# Side-chain swaps in a minibinder for a DUF192 protein

The target is a DUF192 domain-containing protein from Chloroflexota.

Target sequence: MKIILFISAFFIFSCNLDNDLIDYYNNCDDTEIEFKTISIGLKNNLDYLPMRVFVAETQKQHERGLMCIRNLPEEVDGMIFNYELEQDRAFWMYKTYIPLSIIYFDKNGTAVSKSNMLPCKRDFFESKNSHKQRCYLESRNYSPTKNYINALEISKDNKFIRKIMSSKETEDIQLIINY

Starting binder sequence: EYIIKFYDKNGELLEEFDLSGMDESDRKLALAIARYLQENKDDIDSPHYKFAVQHLQKLLEKNGIKMGPYFVQ

The two are predicted to dock like this:
Amino acid sequence: MKIILFISAFFIFSCNLDNDLIDYYNNCDDTEIEFKTISIGLKNNLDYLPMRVFVAETQKQHERGLMCIRNLPEEVDGMIFNYELEQDRAFWMYKTYIPLSIIYFDKNGTAVSKSNMLPCKRDFFESKNSHKQRCYLESRNYSPTKNYINALEISKDNKFIRKIMSSKETEDIQLIINY
Amino acid sequence: EYIIKFYDKNGELLEEFDLSGMDESDRKLALAIARYLQENKDDIDSPHYKFAVQHLQKLLEKNGIKMGPYFVQ
């Protein structure tokens, strides 16, 4: 009985160690940043999708984003990034564990560009500097084509999202945040 | 055609709204939301569905149209 309990405890402990090693290796410390949630709408022609998203508005929130998140809470579909001034820089997937779609929006809520983004986890024995540089270089694949004032990162995978992300048309996508 | 109609599972009319007085962008959005609500009736208790109802309600109220009892809490 004691040997069986010891083996069972070891398996439970081993699962927790795997998550801790991933967080440590990607330098995901215990500093918490809290995000409010809001509801938004996406429209594409006559198709509509309501979404619940985290809101990033401060510089610290923008810099953290969805880094080090293994799972989003139930019914949270992603994160919206709101800026006071127009931006032109690509988003990156440094320390991001989950795949995301990104849509960049102008001041009128019209999509200007969109990309599917892949996780950029630190490779085995990769240095911190090499990891950062690789994620920065990969971010060039996610560059906006025009200035934006909002960016939407989407983790949910449904028919609506697959349709808009696979389409050539971008300007038909509308963000609705103030209704 | 600028009238949206909502039906229950038995085909009985629940609500209808005349969108004729709305500008084109508001009308297109209202139609898109209405389609979502009709196609997702199985999720009526979800926060996503409730937000879609609130969104449509505010859009209609902006244009002087009152939502009926089916959608009002």
């Amino acid at each position: 009985m004691k040997i069986i309990l010891f083996i069972s405890a070891f398996f439970i402990f081993s699962c927790n160690l795997d998550n801790d090693l991933i967080d440590y290796y990607n330098n995901c410390d215990d500093t918490e940043i809290e995000f409010k949630t809001i509801s938004i709408g996406l429209k594409n022609n006559l198709d509509y999708l309501p979404m619940r998203v985290f809101v990033a508005e401060t510089q610290k929130q923008h810099e953290r984003g969805l880094m080090c998140i293994r799972n989003l809470p139930e019914e949270v579909d992603g994160m919206i990034f709101n800026y006071e001034l127009e931006q032109d820089r690509a988003f990156w997937m440094y320390k991001t564990y989950i795949p995301l779609s990104i849509i960049y929006f102008d001041k009128n809520g019209t999509a200007v560009s969109k990309s599917n983004m892949l996780p950029c986890k630190r490779d085995f024995f990769e240095s911190k500097n090499s990891h950062k540089q690789r994620c920065y270089l990969e971010s060039r694949n996610y560059s906006p084509t025009k200035n934006y004032i909002n960016a939407l990162e989407i983790s949910k995978d449904n028919k609506f999202i697959r349709k808009i992300m696979s389409s050539k048309e971008t300007e038909d996508i509308q963000l609705i945040i103030n209704y | 055609e600028y009238i949206i109609k909502f039906y229950d599972k038995n085909g009985e009319l629940l609500e209808e709204f005349d969108l004729s007085g709305m500008d084109e962008s508001d009308r297109k959005l209202a139609l898109a939301i209405a389609r979502y609500l009709q196609e997702n009736k199985d999720d009526i208790d979800s926060p996503h569905y409730k937000f879609a109802v609130q969104h449509l309600q505010k859009l209609l109220e902006k244009n002087g149209i009152k939502m009926g009892p089916y959608f009002v809490q």

Every structure and every effect on binding described here is computed rather than measured.

## A to S at position 32

Does swapping A to S at binder position 32 leave predicted affinity intact? No, it drops sharply. In the first helix, the binder's A32 rests against target L46. Serine keeps that contact and adds hydrogen bonds to the backbone of target N45 and L46. Burying a hydroxyl can be costly, but the contacts do not explain so large a loss. The starting design remains the template, the best design so far and the base for each mutant.

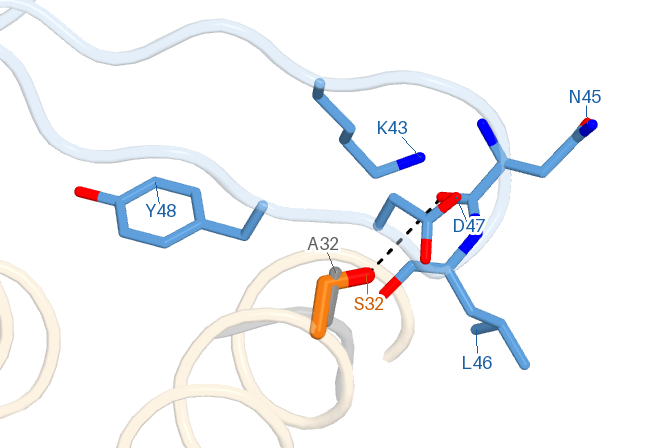
A to S at position 32 beside target N45 and L46, with the old side chain gray, the new one orange and target residues blue. These views use one predicted model apiece and draw its polar contacts as dashes; the description keeps to bonds found in a majority of the models.

## L to F at position 29, F to Q at position 51

Is the mutant with L to F at position 29 and F to Q at position 51 an improvement over the template? No, it is a predicted step backward, and is set aside. The binder's F29 meets target K43, Y48 and I176, as leucine does. In the second helix, Q51 gives up phenylalanine's contacts with target I40 and Y179, reaches R52, and hydrogen-bonds to S39 and the M51 backbone. Those bonds may not repay the lost nonpolar packing, though either swap could be responsible.

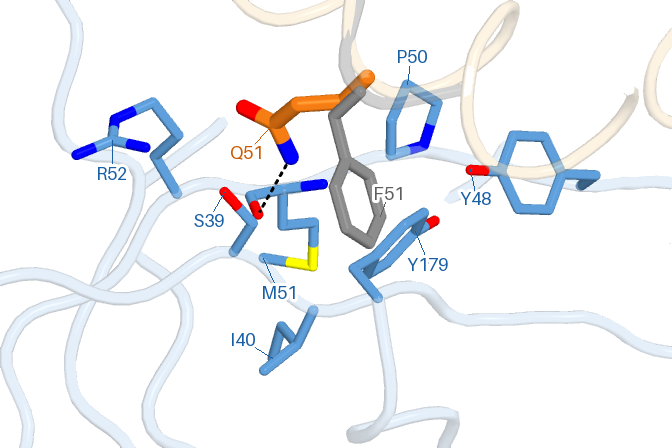
F to Q at position 51, with target S39, I40, M51, R52 and Y179.

## L to Y at position 29, K to L at position 58

Can L to Y at position 29, with K to L at position 58, be regarded as beneficial? No, the pair is predicted to be detrimental and is dropped. The binder's Y29 keeps target K43 and Y48 but loses I176, while L58 lies against target Y179 as lysine does. The lost hydrophobic contact is a plausible cause, but the swaps are not separated.

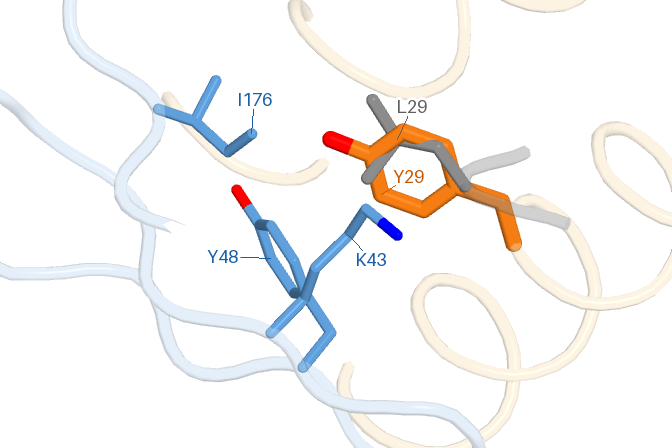
L to Y at position 29, with target K43, Y48 and I176.

## Y to K at position 2, L to K at position 31

Following Y to K at position 2 and L to K at position 31, how does the mutant compare with the template? It is predicted to bind comparably, so the template stands. Binder position 2, in a loop, has no lasting contact with the target either way. Position 31 loses only a glancing touch on target L46. Such peripheral sites appear to tolerate charge.

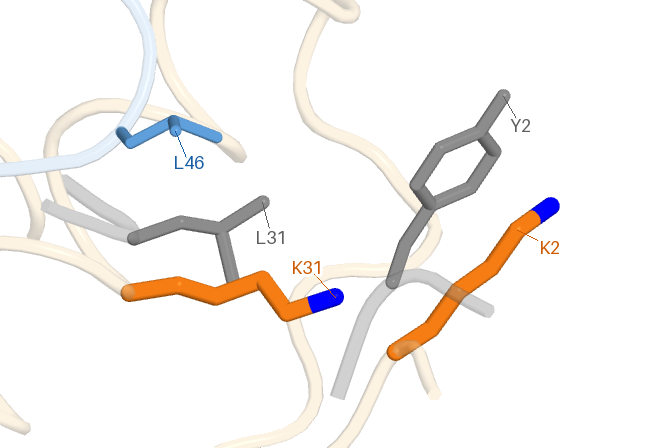
L to K at position 31 and Y to K at position 2, with target L46.

## H to W at position 48, A to L at position 52

Do H to W at position 48 and A to L at position 52 push predicted affinity up or down? Far down, and the mutant cannot be placed reliably on the target. In the template, which is retained, H48 sits against target P50, M51 and E75 and hydrogen-bonds to D77, while A52 grazes target Y48 and P50. Both replacements are bulkier, so crowding is a reasonable guess.

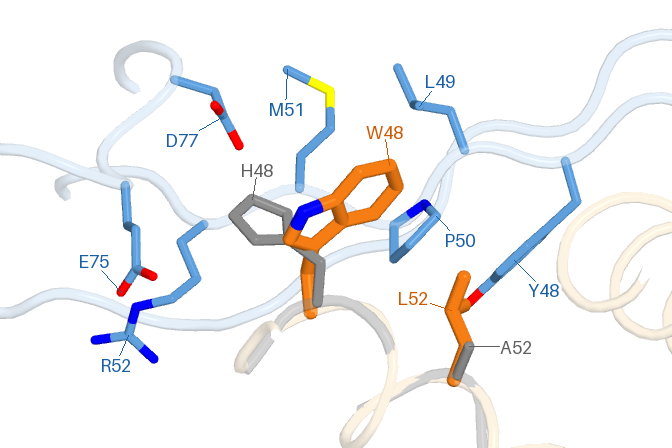
H to W at position 48 and A to L at position 52, laid onto the template's pose near target Y48, P50 and D77.

## F to L at position 51, A to E at position 52

Does predicted affinity survive F to L at position 51 together with A to E at position 52? No, it falls steeply, no dependable pose emerges, and the pair is discarded. The template's F51 lies against target S39, I40 and Y179. Leucine shrinks that side chain, while glutamate puts bulk and charge beside target Y48 and P50. This mutant alone cannot show which matters more.

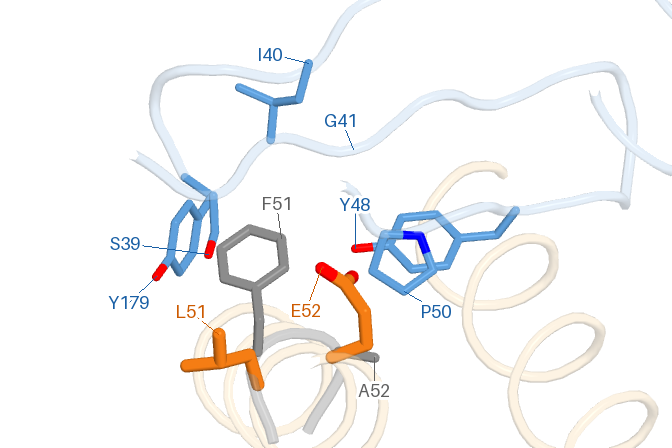
F to L at position 51 and A to E at position 52, laid onto the template's pose near target S39, Y48, P50 and Y179.

## Y to M at position 36

Does Y to M at position 36 improve on the template? No, predicted binding is on par, and tyrosine stays. The binder's Y36 touches target Y48 and P50, whereas methionine keeps only P50. The pose shifts: binder L29 gains target Y179, for example, while binder F51 exchanges target I40 for M51. Gains and losses seem to balance.

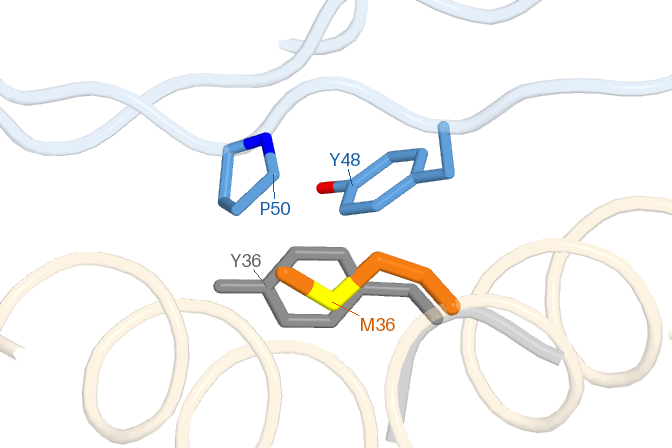
Y to M at position 36, with target Y48 and P50.

## F to A at position 51, A to L at position 52

Is F to A at position 51, with A to L at position 52, beneficial for engaging the target? No, it is predicted to be highly detrimental, leaves the pose uncertain, and is not kept. Alanine removes the ring that meets target S39, I40 and Y179, and leucine adds bulk near target P50. Every mutant that enlarges binder A52 has fared badly, suggesting little room there, although each carries another swap.

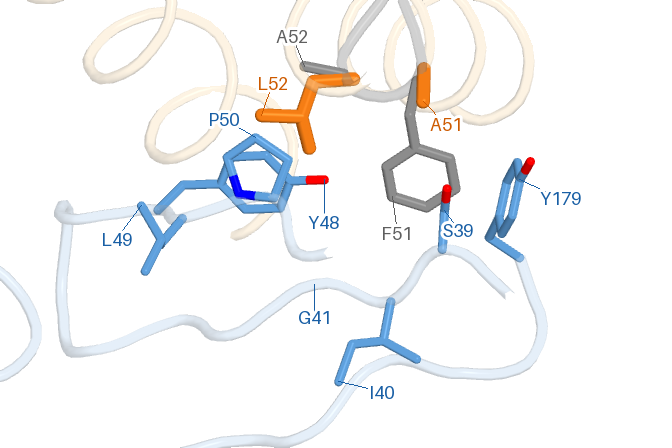
F to A at position 51 and A to L at position 52, laid onto the template's pose near target S39, I40, P50 and Y179.

## I to V at position 33, H to K at position 48

After I to V at position 33 and H to K at position 48, how does predicted binding compare? It is worse, so the template holds. The binder's V33 still touches target Y48, though binder L29 no longer does. K48 trades histidine's hydrogen bond to target D77 for a salt bridge and exchanges target E75 for R52, but comes close to the positive charge of target K156. Repulsion may offset the salt bridge, and thinner packing at Y48 could also contribute.

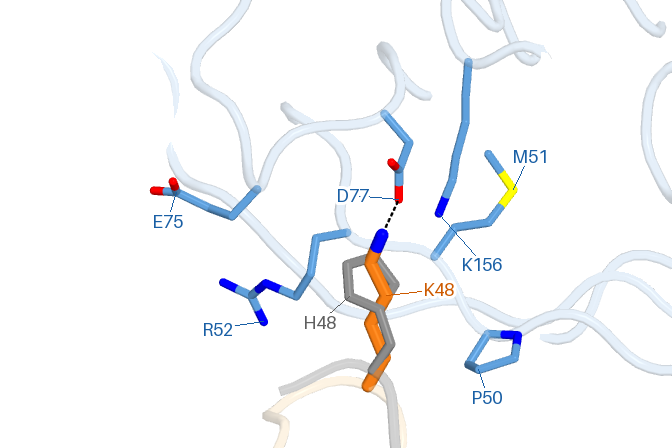
H to K at position 48, with target R52, E75, D77 and K156.

## P to G at position 69

Does P to G at position 69 move predicted affinity up or down? Neither, it seems, and proline stays. Neither residue makes a sustained target contact from this binder loop. Elsewhere, binder P47 loses target R52 at no apparent cost.

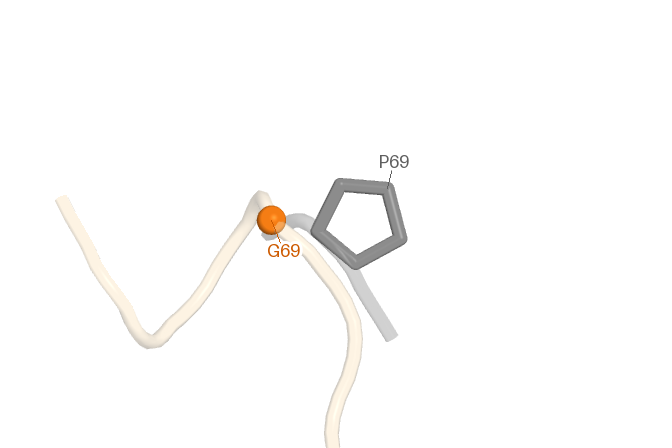
P to G at position 69, with no target residue close enough to draw.

## E to A at position 61

Does E to A at position 61 leave predicted affinity intact? Yes, it is about the same, and the template is unchanged. This site on the binder's second helix does not engage the target with either residue, which probably makes its charge dispensable.

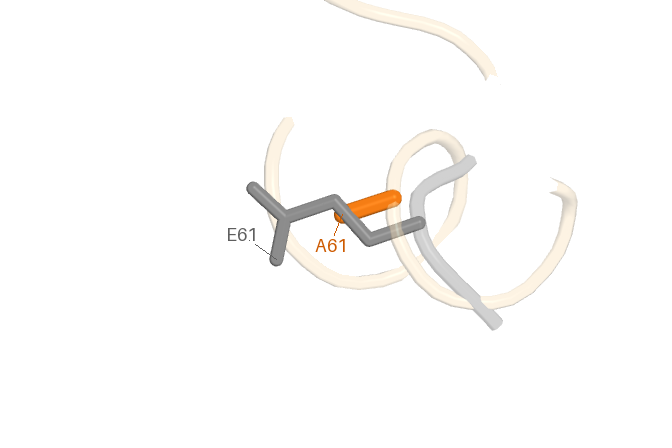
E to A at position 61, with no target residue near enough to show.

## K to N at position 28, P to V at position 47

Is the mutant with K to N at position 28 and P to V at position 47 an advance on the template? Yes, it is a predicted improvement and becomes the new template. The binder's N28 only brushes target K43 and L46, as lysine does. V47 keeps proline's contact with target E75 and loses R52, so the contacts offer no clear explanation. Removing a positive charge near target K43 might help, as might replacing a helical proline, but neither swap is tested alone.

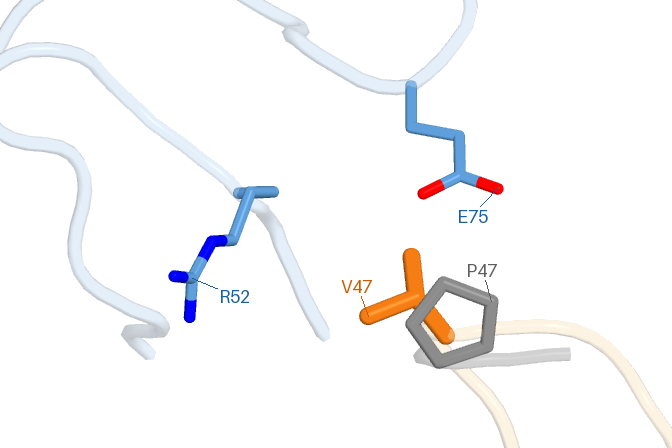
P to V at position 47, with target R52 and E75.

## I to Y at position 33, V to I at position 47

Can I to Y at position 33, with V to I at position 47, be counted as beneficial? No, predicted binding is far poorer, with no trustworthy pose, and the pair is dropped. The template's I33 rests on target Y48, and its V47 on target E75. Tyrosine is much the larger change and may not fit between the proteins, though a cost from isoleucine cannot be excluded.

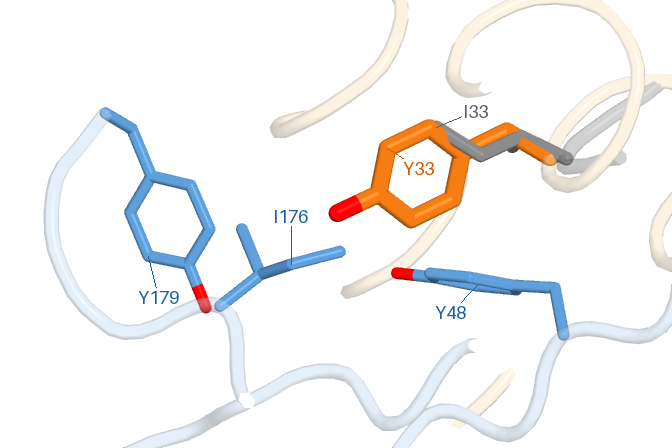
I to Y at position 33, laid onto the template's pose near target Y48, I176 and Y179.

## F to L at position 51

Following F to L at position 51 alone, how does the mutant compare with the template? It is predicted to bind better and takes over as the template. The binder's F51 contacts target S39, I40, P50 and Y179, whereas leucine keeps S39 and turns to M51 and R52. Binder L29 and I33 now reach target Y179, although L29 loses target K43 and binder H55 loses its packing against target Y48.

A smaller, still hydrophobic side chain may let the helices settle more favorably. The result also casts suspicion on glutamate at position 52 in the earlier pairing, though the template has changed since.

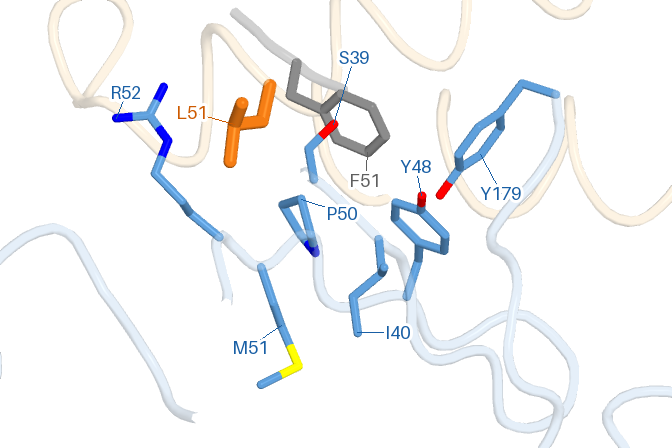
F to L at position 51, with target S39, I40, M51, R52 and Y179.

## K to E at position 66

Which way does K to E at position 66 push predicted affinity? Neither way, apparently, so lysine is retained. This binder loop position makes no persistent target contact before or after, which fits its indifference to charge reversal.

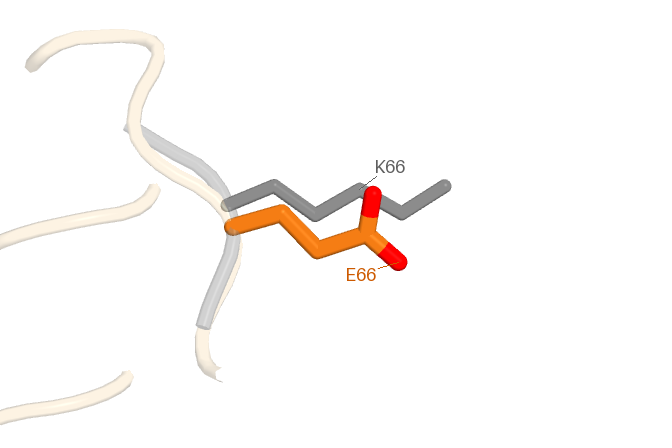
K to E at position 66, with no target residue close enough to appear.

## A to S at position 32, I to P at position 44

Do A to S at position 32 and I to P at position 44 preserve predicted affinity? Yes, it is essentially intact, and the template stands. The binder's S32 keeps alanine's contacts with target K43 and L46 and again hydrogen-bonds to the N45 and L46 backbone. Binder position 44, in a loop, stays out of the interface. Serine's earlier penalty evidently depends on context, whether the updated template or the accompanying proline.

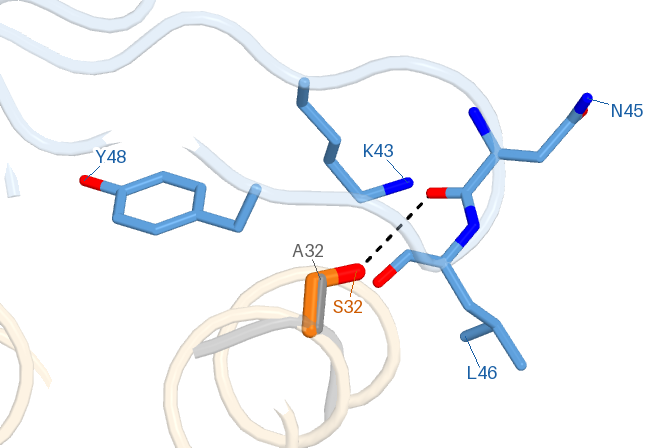
A to S at position 32, with target K43, N45, L46 and Y48.

## L to Q at position 51

Is the mutant with L to Q at position 51 an improvement over the template? No, it is a predicted setback, and leucine stays. Glutamine again hydrogen-bonds to target S39 and the M51 backbone, and it gains target P50 while losing R52. Meanwhile binder H55 loses its hydrogen bond to S39 and its contact with P50. Glutamine may compete with H55 for S39 while supplying less nonpolar surface.

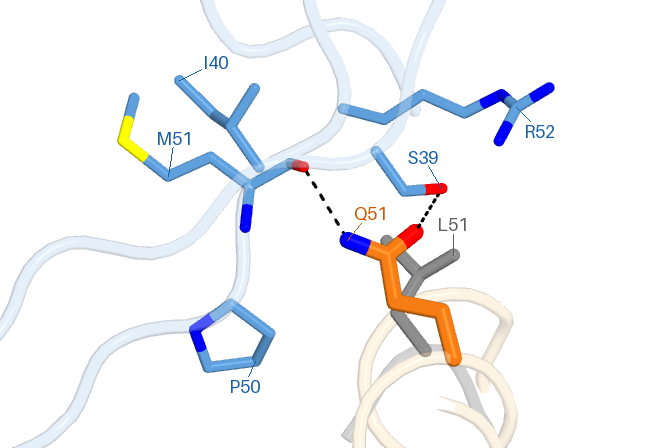
L to Q at position 51, with target S39, P50, M51 and R52.

## What this target wants from a binder

The best design carries K to N at position 28, P to V at position 47 and F to L at position 51. It is predicted to bind far better than the start, with a confidently modelled interface.

Final binder sequence: EYIIKFYDKNGELLEEFDLSGMDESDRNLALAIARYLQENKDDIDSVHYKLAVQHLQKLLEKNGIKMGPYFVQ

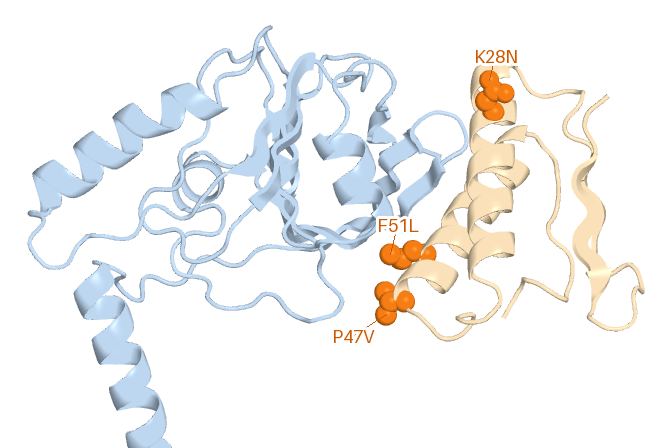
The final complex, with the target pale blue, the binder pale orange and side chains that differ from the start as orange spheres.

On the binder's first helix, the predictions favor aliphatic L29 and I33 against target Y48 and Y179, with small A32 beside target K43 and L46. Binder Y36 covers target Y48 and P50, though methionine serves comparably. Binder R35, never swapped, forms a salt bridge with target D47.

On the second helix, they favor leucine at position 51 over phenylalanine or glutamine, alanine at position 52 against target P50, and histidine at position 48 to bond with target D77. Binder V47, next to target E75, is favored in combination with N28. Binder H55, also never swapped, hydrogen-bonds to target S39, Y48 and Y179, while binder K58 and K62 rest against Y179.

The predictions caution against aromatic rings at positions 29 and 33, tryptophan or lysine at 48, and larger residues at 52, although all these warnings come from paired swaps. Swaps away from the interface change little, and the added hydrogen bonds at positions 32 and 51 bring no predicted gain. Overall, the predictions favor compact nonpolar side chains fitted closely to the target's strands, with both histidines preserved.